Reading a mixed greasy and charged surface on an HNH endonuclease

The target is an HNH endonuclease, a member of a family of enzymes that cut nucleic acids; the sequence here may be only one of its domains. The site poses a mixed chemical problem. Greasy and aromatic residues (W15, F20, F23, I24, W35, F93, F101) sit among positive charges (R10, R33, K34) and negative ones (D94, D98, E103). A binder has to cover the first group without leaving the charges poorly matched. The one studied here is a 64-residue minibinder that meets the site with two helices and the loop between them. Every structure and every binding outcome below is computed, not measured.

Target sequence: MARPSGPKTRNSGQWSESKFNSFIRNQLRGATRKWGPISQVKKEANISRGNYKCAGCGEIVPPTIKVGRKRMNNVFVDHIEPIVDPKVGFTSFDDYIDRMFCEKDNLQLLCGPCHDVKSMQERQTAKERRQGEKDGS

Starting design: MDDDDDDDDEEERFELFLYIMARLYYMLLYFEKNGPDSKDTEELEEIFQAFFKRFRRYLARKLQ

This is the structural model for those sequences.
Amino acid sequence: MARPSGPKTRNSGQWSESKFNSFIRNQLRGATRKWGPISQVKKEANISRGNYKCAGCGEIVPPTIKVGRKRMNNVFVDHIEPIVDPKVGFTSFDDYIDRMFCEKDNLQLLCGPCHDVKSMQERQTAKERRQGEKDGS
Amino acid sequence: MDDDDDDDDEEERFELFLYIMARLYYMLLYFEKNGPDSKDTEELEEIFQAFFKRFRRYLARKLQ
Repeated sequence: MARPSGPKTRNSGQWSESKFNSFIRNQLRGATRKWGPISQVKKEANISRGNYKCAGCGEIVPPTIKVGRKRMNNVFVDHIEPIVDPKVGFTSFDDYIDRMFCEKDNLQLLCGPCHDVKSMQERQTAKERRQGEKDGS
Repeated sequence: MDDDDDDDDEEERFELFLYIMARLYYMLLYFEKNGPDSKDTEELEEIFQAFFKRFRRYLARKLQ
């Protein structure tokens, strides 16, 4: 994930593609923080103070955990159907925005481990698609 | 009969729209000050239009 920046082809030669994408995502991510359905899903998963139900494993988990001497976030509001389909990739900003600001029915609360598993499966799906294309020719 | 929670939700979504419009406008001004770049500007315009399309119903209610 922490790759060196590539050639500076964005913002009139001042930014790499990676920095441009981060700038855009940062502005949009700030807005999703204010998207009501995300807050609602988190509130609904909160069974009691400090106790959240993970939709992935069904366990009751704390909102933060200690990993070594650090305190890490342990609850994530996750898009059930991801914002970008790993089998297809980016299609359009209409689709991207619509999926990002989705209805509550496409949102779930996951603990850290379940969120990581889901992300890993999505990456594996993309890799298997590319392997299938190689074999078909 | 009396109170309608839909008004609070719509107000929040309208405020979210205004927040995003301000951020997109900030990004446009930022790119213009650093020099014209039609690729970056076109991408911002596409994002603006997609976001407006997604949120237009909350705008229509406020403008009536």

Each trial changes the working design, meaning the best one so far, and is judged against it.

Trial 1. What's the likely effect of L16F/I20L, two mutations in the binder's helix 1?
Result: Likely a large loss in predicted binding, so the starting design stays. L16 touches the target's A31, K34, W35 and F101, and I20 touches A31. With both changed, the model finds no docked arrangement it trusts. Both swaps keep greasy side chains, so the contacts don't explain the loss or say which mutation matters.

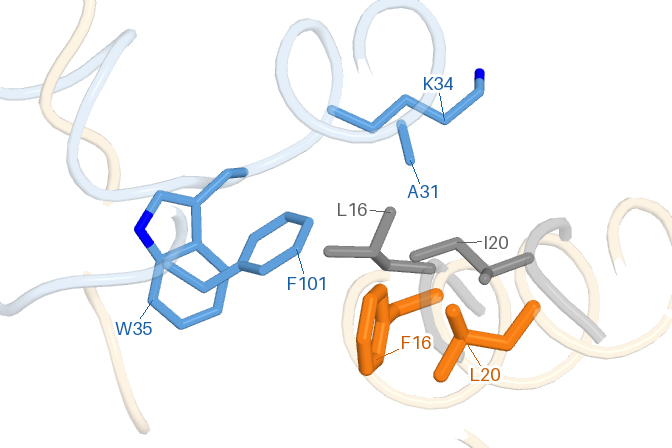
L16F/I20L laid onto the earlier design's pose, with the old side chains gray, the new ones orange and target residues A31, K34, W35 and F101 blue. These views use one predicted model apiece and draw its polar contacts as dashes; the discussion ignores those that don't recur across predictions.

Trial 2. Should I prioritize A50V/F55D, both in helix 2, when choosing which binders to make?
Result: No, deprioritize it; predicted binding falls sharply, and the mutations are dropped. A50 sits against the target's F93, D94 and I97, while F55 covers W35 and F101. The variant has no dependable modelled pose. One plausible reason is that F55D puts a negative charge where an aromatic ring met two others, though A50V may share the blame.

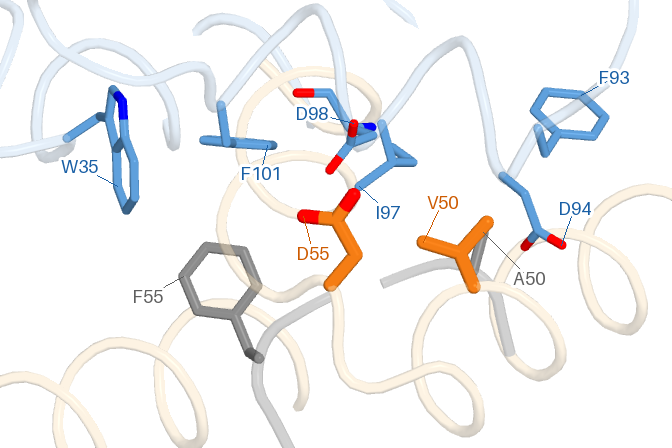
A50V/F55D laid onto the earlier design's pose, near target residues W35, F93, D94, I97, D98 and F101.

Trial 3. Should I expect R13L/A50P, one mutation in each helix, to boost binding?
Result: No, expect a steep predicted decline; the working design is unchanged. R13 lies on the target's W35 and P37, and A50 on F93, D94 and I97. Again the predicted complex fails to settle. Proline is bulkier than alanine and fits poorly inside a helix, which may be part of the cause, but R13L is not cleared.

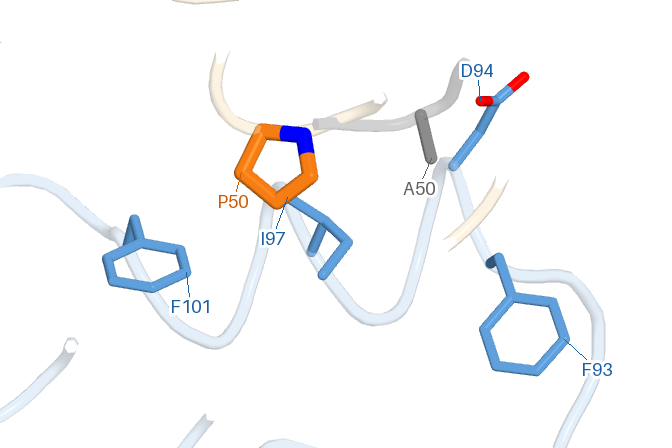
A50P laid onto the earlier design's pose, near target residues F93, D94, I97 and F101.

Trial 4. Does I47K/F55Y, both in helix 2, improve complementarity at the interface with the target?
Result: No, predicted binding worsens greatly, and neither mutation is kept. I47 is a greasy contact for the target's I24 and F93; F55 covers W35 and F101. The model loses its grip on the pose. A charged lysine probably suits I24 and F93 badly, but F55Y changed too, so the fault can't be assigned.

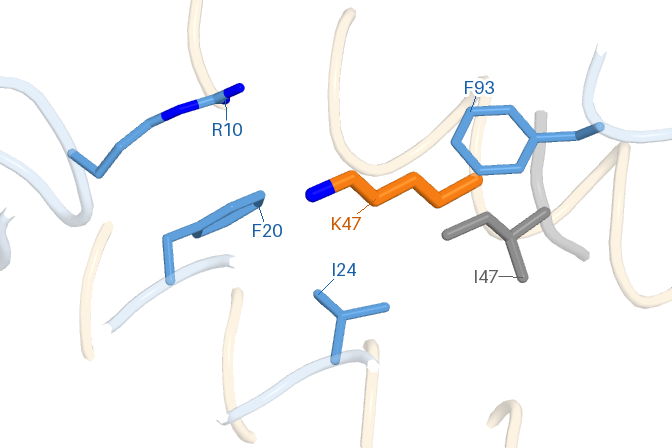
I47K laid onto the earlier design's pose, near target residues R10, F20, I24 and F93.

Trial 5. What's the likely effect of L16F/K53R, in helix 1 and helix 2?
Result: Likely a gain in predicted binding, and both mutations are carried forward. F16 touches the same four target residues as L16 did: A31, K34, W35 and F101. R53 keeps the salt bridge with D94. The aromatic ring may suit W35 and F101 better, but the trial does not separate the two changes. It does show that L16F is tolerated in this pairing, which casts more suspicion on I20L in the first trial.

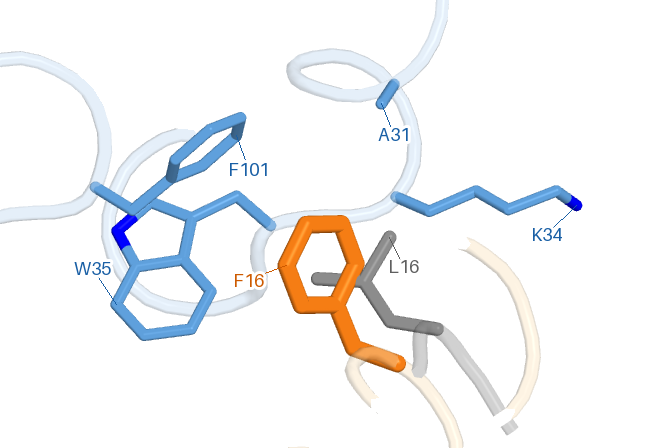
L16F near target residues A31, K34, W35 and F101.

Trial 6. Should I prioritize D40M/A50R, both in helix 2, when choosing which binders to make?
Result: No, deprioritize it; predicted binding drops heavily, and the working design stands. D40 forms a salt bridge with the target's R10, hydrogen-bonds to the backbone of N11 and touches F20. A50 lies on F93 and D94. No credible pose survives. Methionine can't offer R10 a charge, and arginine is far larger than alanine; either could plausibly hurt.

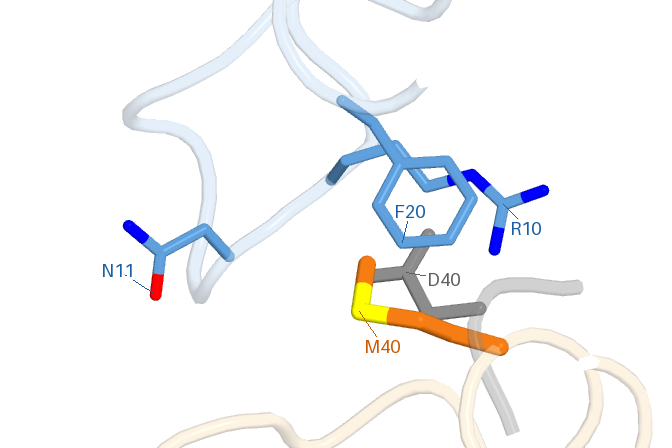
D40M near target residues R10, N11 and F20.

Trial 7. Should I expect D9Q/F16M, both in helix 1, to boost binding?
Result: No, expect a predicted decline, so F16 and D9 remain. Q9 gains a hydrogen bond to the target's Q40, where D9 had only a slight contact. M16 still meets K34, W35 and F101 but loses A31. Replacing an aromatic ring with a flexible chain may cost more than the new hydrogen bond returns, although the two effects are not isolated.

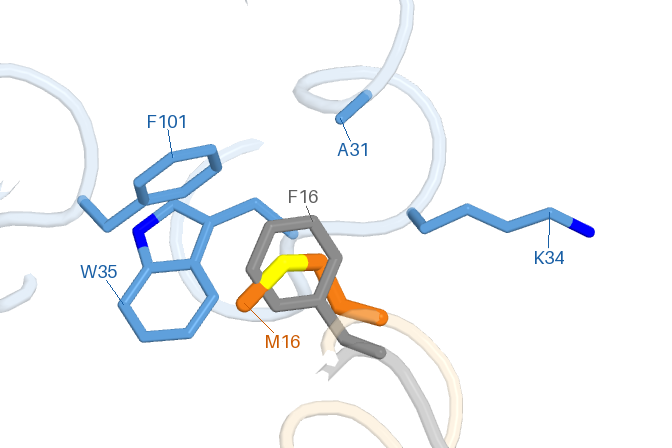
F16M near target residues A31, K34, W35 and F101.

Trial 8. Does R13V/G35D, in helix 1 and the loop, improve complementarity at the interface with the target?
Result: No, predicted binding worsens by a wide margin, and both mutations are discarded. In the working design R13 touches W35 and P37 and pairs with the target's E103; V13 keeps only W35. D35 loses G35's light contact with S12, and neighboring N34 loses its hydrogen bonds to N11 and S12. Valine's missing positive charge is a likely part of the problem.

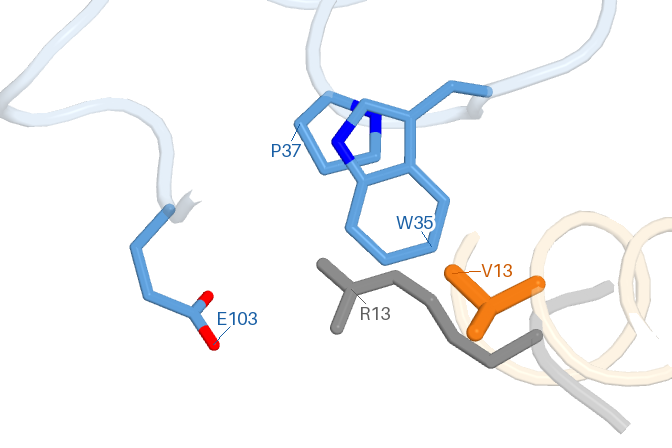
R13V near target residues W35, P37 and E103.

Trial 9. What's the likely effect of F16I/I47F, in helix 1 and helix 2?
Result: Likely a large loss in predicted binding; the working design keeps F16 and I47. I16 holds K34, W35 and F101 but gives up A31. F47 reaches more of the target, touching I24 and L28 as well as F93. Extra contact does not rescue the pair. Losing the ring at position 16 may contribute, as F16M also did poorly.

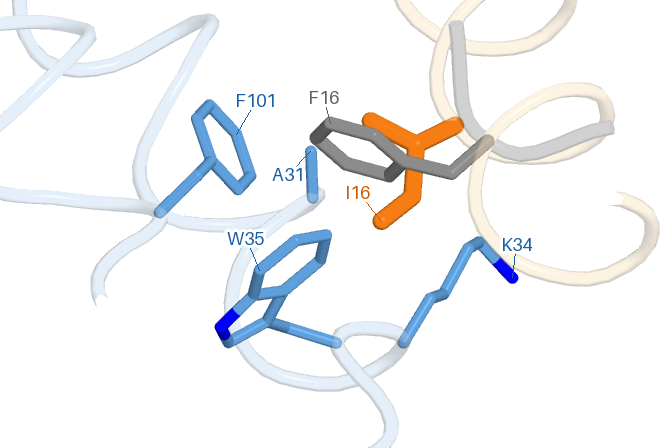
F16I near target residues A31, K34, W35 and F101.

Trial 10. Should I prioritize M27L/R54K, in helix 1 and helix 2, when choosing which binders to make?
Result: No, deprioritize it; predicted binding falls far, and nothing is carried forward. M27 covers the target's F23 and Q27. R54 pairs with D98 and hydrogen-bonds to the backbones of I97 and F101. The model can't place the variant reliably. Leucine is still greasy and lysine still positive, so simple chemistry leaves this result unexplained.

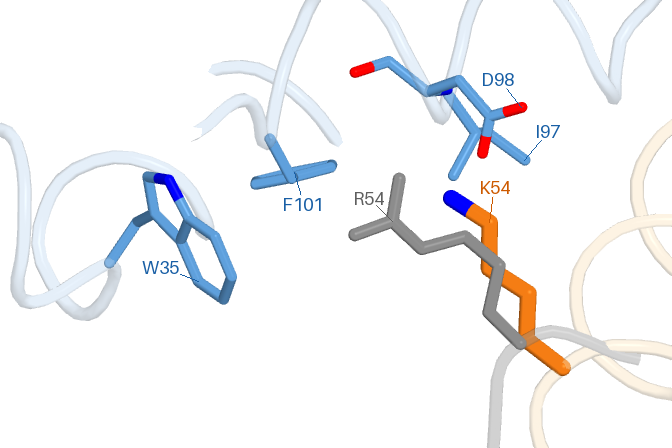
R54K laid onto the earlier design's pose, near target residues W35, I97, D98 and F101.

Trial 11. Should I expect R13Y/Y30Q, both in helix 1, to boost binding?
Result: No, expect a severe predicted decline, and the working design holds. R13 touches W35 and P37 and pairs with E103, whereas Y30 has only a glancing contact with the target's N11. The pose can't be trusted once both change. Tyrosine brings an aromatic ring but no positive charge for E103, a plausible weakness; Y30Q's share is unknown.

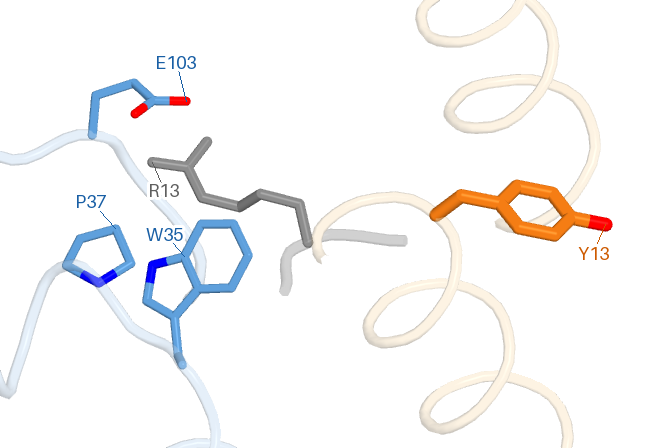
R13Y laid onto the earlier design's pose, near target residues W35, P37 and E103.

Trial 12. Does R13Q/F17A, both in helix 1, improve complementarity at the interface with the target?
Result: No, predicted binding is much worse, so both residues stay as they were. Q13 still touches W35 but loses P37 and the salt bridge with E103. Position 17 has no lasting target contact before or after. Glutamine is polar but uncharged, which fits the idea that R13's charge matters, though F17A could act through the binder's own packing.

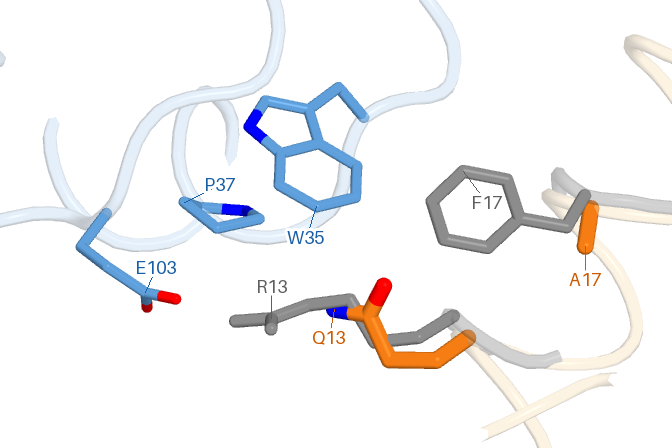
R13Q/F17A near target residues W35, P37 and E103.

Trial 13. What's the likely effect of D40S/F51V, both in helix 2?
Result: Likely a large loss in predicted binding; D40 and F51 are retained. S40 swaps the salt bridge with R10 for a hydrogen bond, keeps F20 and loses the bond to N11's backbone. V51 touches only I97, where F51 also covered L28 and F101. The smaller valine plausibly leaves greasy surface uncovered, but this pair can't show which mutation costs more.

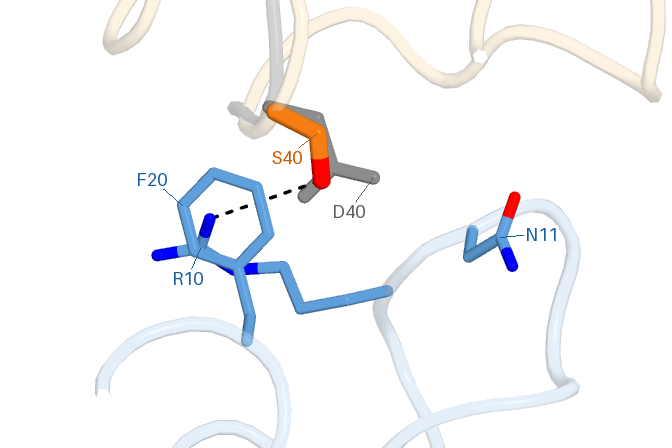
D40S near target residues R10, N11 and F20.

Trial 14. Should I prioritize E43T/R54K, both in helix 2, when choosing which binders to make?
Result: Yes, prioritize it; predicted binding rises, and both mutations join the working design. T43 replaces E43's salt bridge with R10 by a hydrogen bond, keeps F93 and adds F20. K54 retains the salt bridge with D98 and the hydrogen bond to F101's backbone, but loses the one to I97's. Lysine's preserved charge may explain why R54K is tolerated here; the gain itself belongs to the pair.

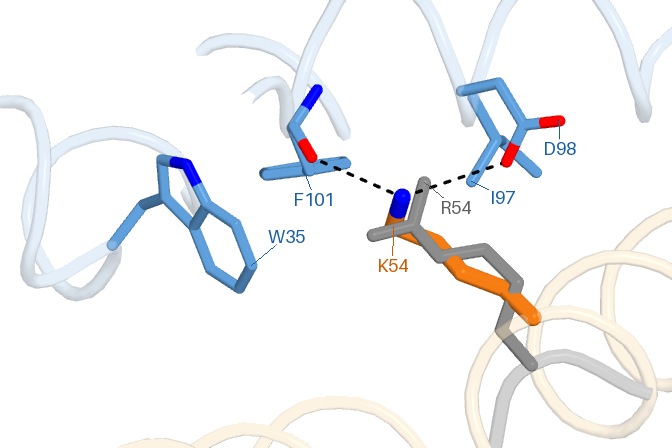
R54K near target residues W35, I97, D98 and F101.

Trial 15. Should I expect R13F/M27N, both in helix 1, to boost binding?
Result: No, expect a large predicted decline; neither mutation is adopted. R13 touches W35 and pairs with E103, and M27 covers F23 and Q27. The variant gives no pose worth relying on. Phenylalanine lacks arginine's charge, and asparagine is a polar partner for F23, so both swaps look unfavorable on paper.

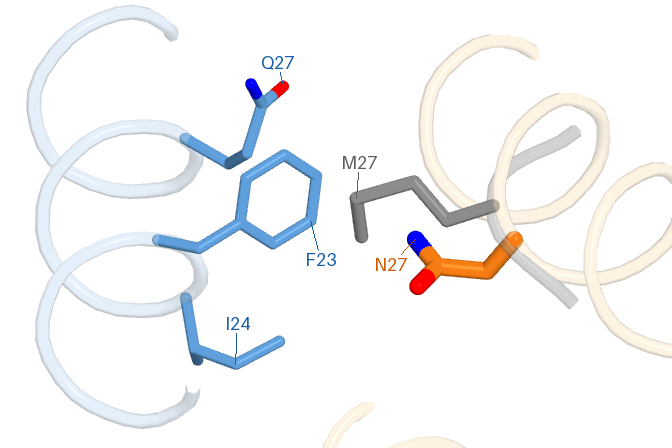
M27N laid onto the earlier design's pose, near target residues F23, I24 and Q27.

Trial 16. Does D9E/D40S, in helix 1 and helix 2, improve complementarity at the interface with the target?
Result: Yes, predicted binding improves, and both mutations are carried forward. E9 loses D9's hydrogen bond to Q40. S40 gives up the salt bridge with R10 but keeps F20 and the hydrogen bond to N11's backbone. Elsewhere, K33 gains a hydrogen bond to N11 while N34's backbone loses one to S12. These mixed changes don't clearly account for the gain.

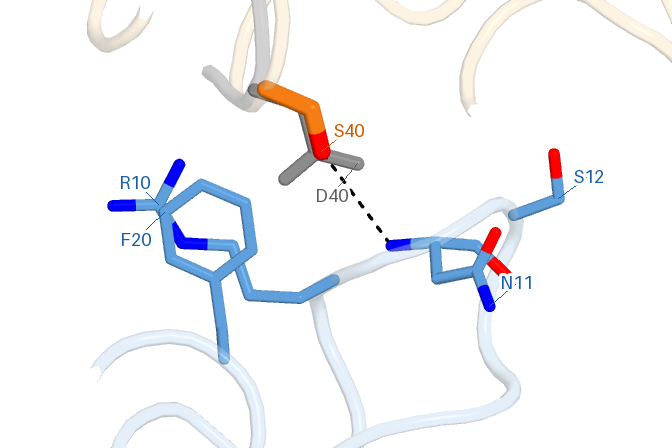
D40S near target residues R10, N11, S12 and F20.

Trial 17. What's the likely effect of D6K/F51V, in helix 1 and helix 2?
Result: Likely a loss in predicted binding, so D6 and F51 stay. Position 6 has no steady target contact with either residue. V51 keeps I97 but loses L28 and F101, as it did beside D40S. Valine's smaller size is a reasonable suspect, although D6K changes charge and the binder's R57 also loses its salt bridge with D98.

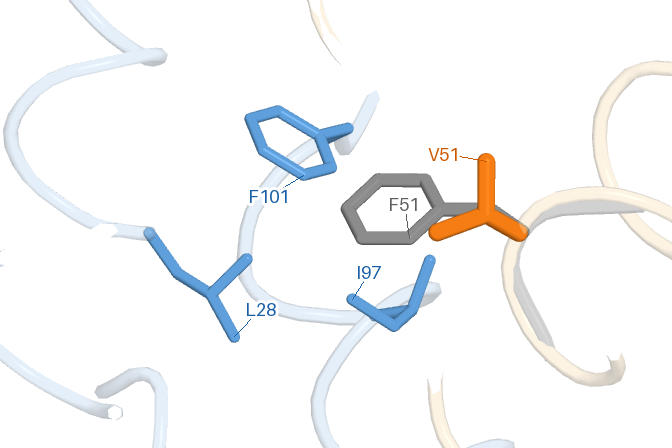
F51V near target residues L28, I97 and F101.

Trial 18. Should I prioritize K39E/I47Y, both in helix 2, when choosing which binders to make?
Result: No, deprioritize it; predicted binding falls steeply, and the working design is kept. K39 pairs with the target's E17 and hydrogen-bonds to T9, despite sitting near the like-charged R10. I47 touches I24 and F93. The modelled complex comes apart as a confident prediction. Reversing the charge opposite E17 may hurt, and tyrosine is bulkier and more polar than isoleucine.

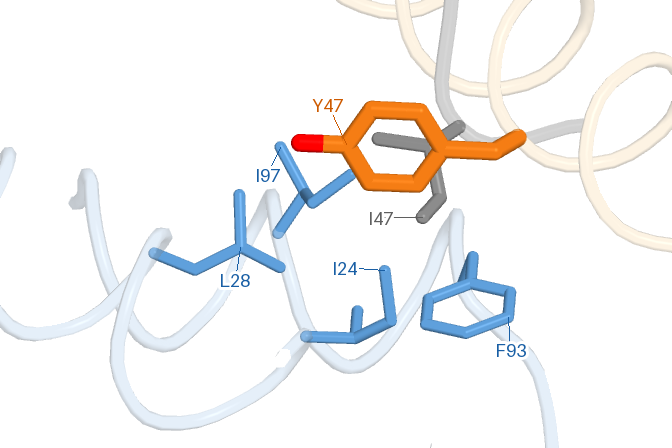
I47Y laid onto the earlier design's pose, near target residues I24, L28, F93 and I97.

The best design overall is the one left standing after trial 16. It carries D9E, L16F, D40S, E43T, K53R and R54K, and its predicted binding is far better than the starting design's.

Final design: MDDDDDDDEEEERFEFFLYIMARLYYMLLYFEKNGPDSKSTETLEEIFQAFFRKFRRYLARKLQ

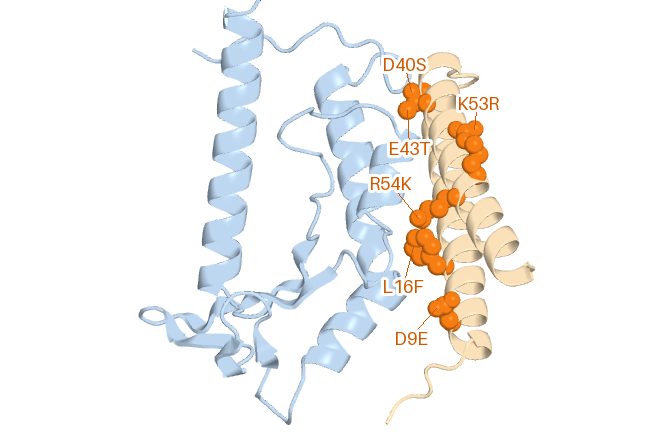
The whole final complex, with the target pale blue, the binder pale orange and the side chains that differ from the start shown as orange spheres.

What does this target want from a binder? The predictions favor an aromatic side chain at position 16, against A31, K34, W35 and F101; methionine and isoleucine there both came with losses. They favor arginine at 13, beside W35 and E103. Leucine, valine, tyrosine, glutamine and phenylalanine all failed there, always with a partner mutation, so the case is consistent but not isolated.

In helix 2, F51 should stay large and greasy to cover L28, I97 and F101. Isoleucine is the safest choice at 47, since lysine, phenylalanine and tyrosine all came with large losses, and small alanine is safest at 50. Keeping F55 and M27 is also sensible, with less certainty about why. Positive side chains at 53 and 54 suit D94 and D98, and either lysine or arginine can serve.

Near R10, a negative charge is not essential: serine at 40 and threonine at 43 both appear in the best design. What to avoid is bulk at 50, lost charge at 13 and a shrunken side chain at 51. Many of these mutations were tested in pairs, so single-mutation trials would be the natural way to firm up the lessons.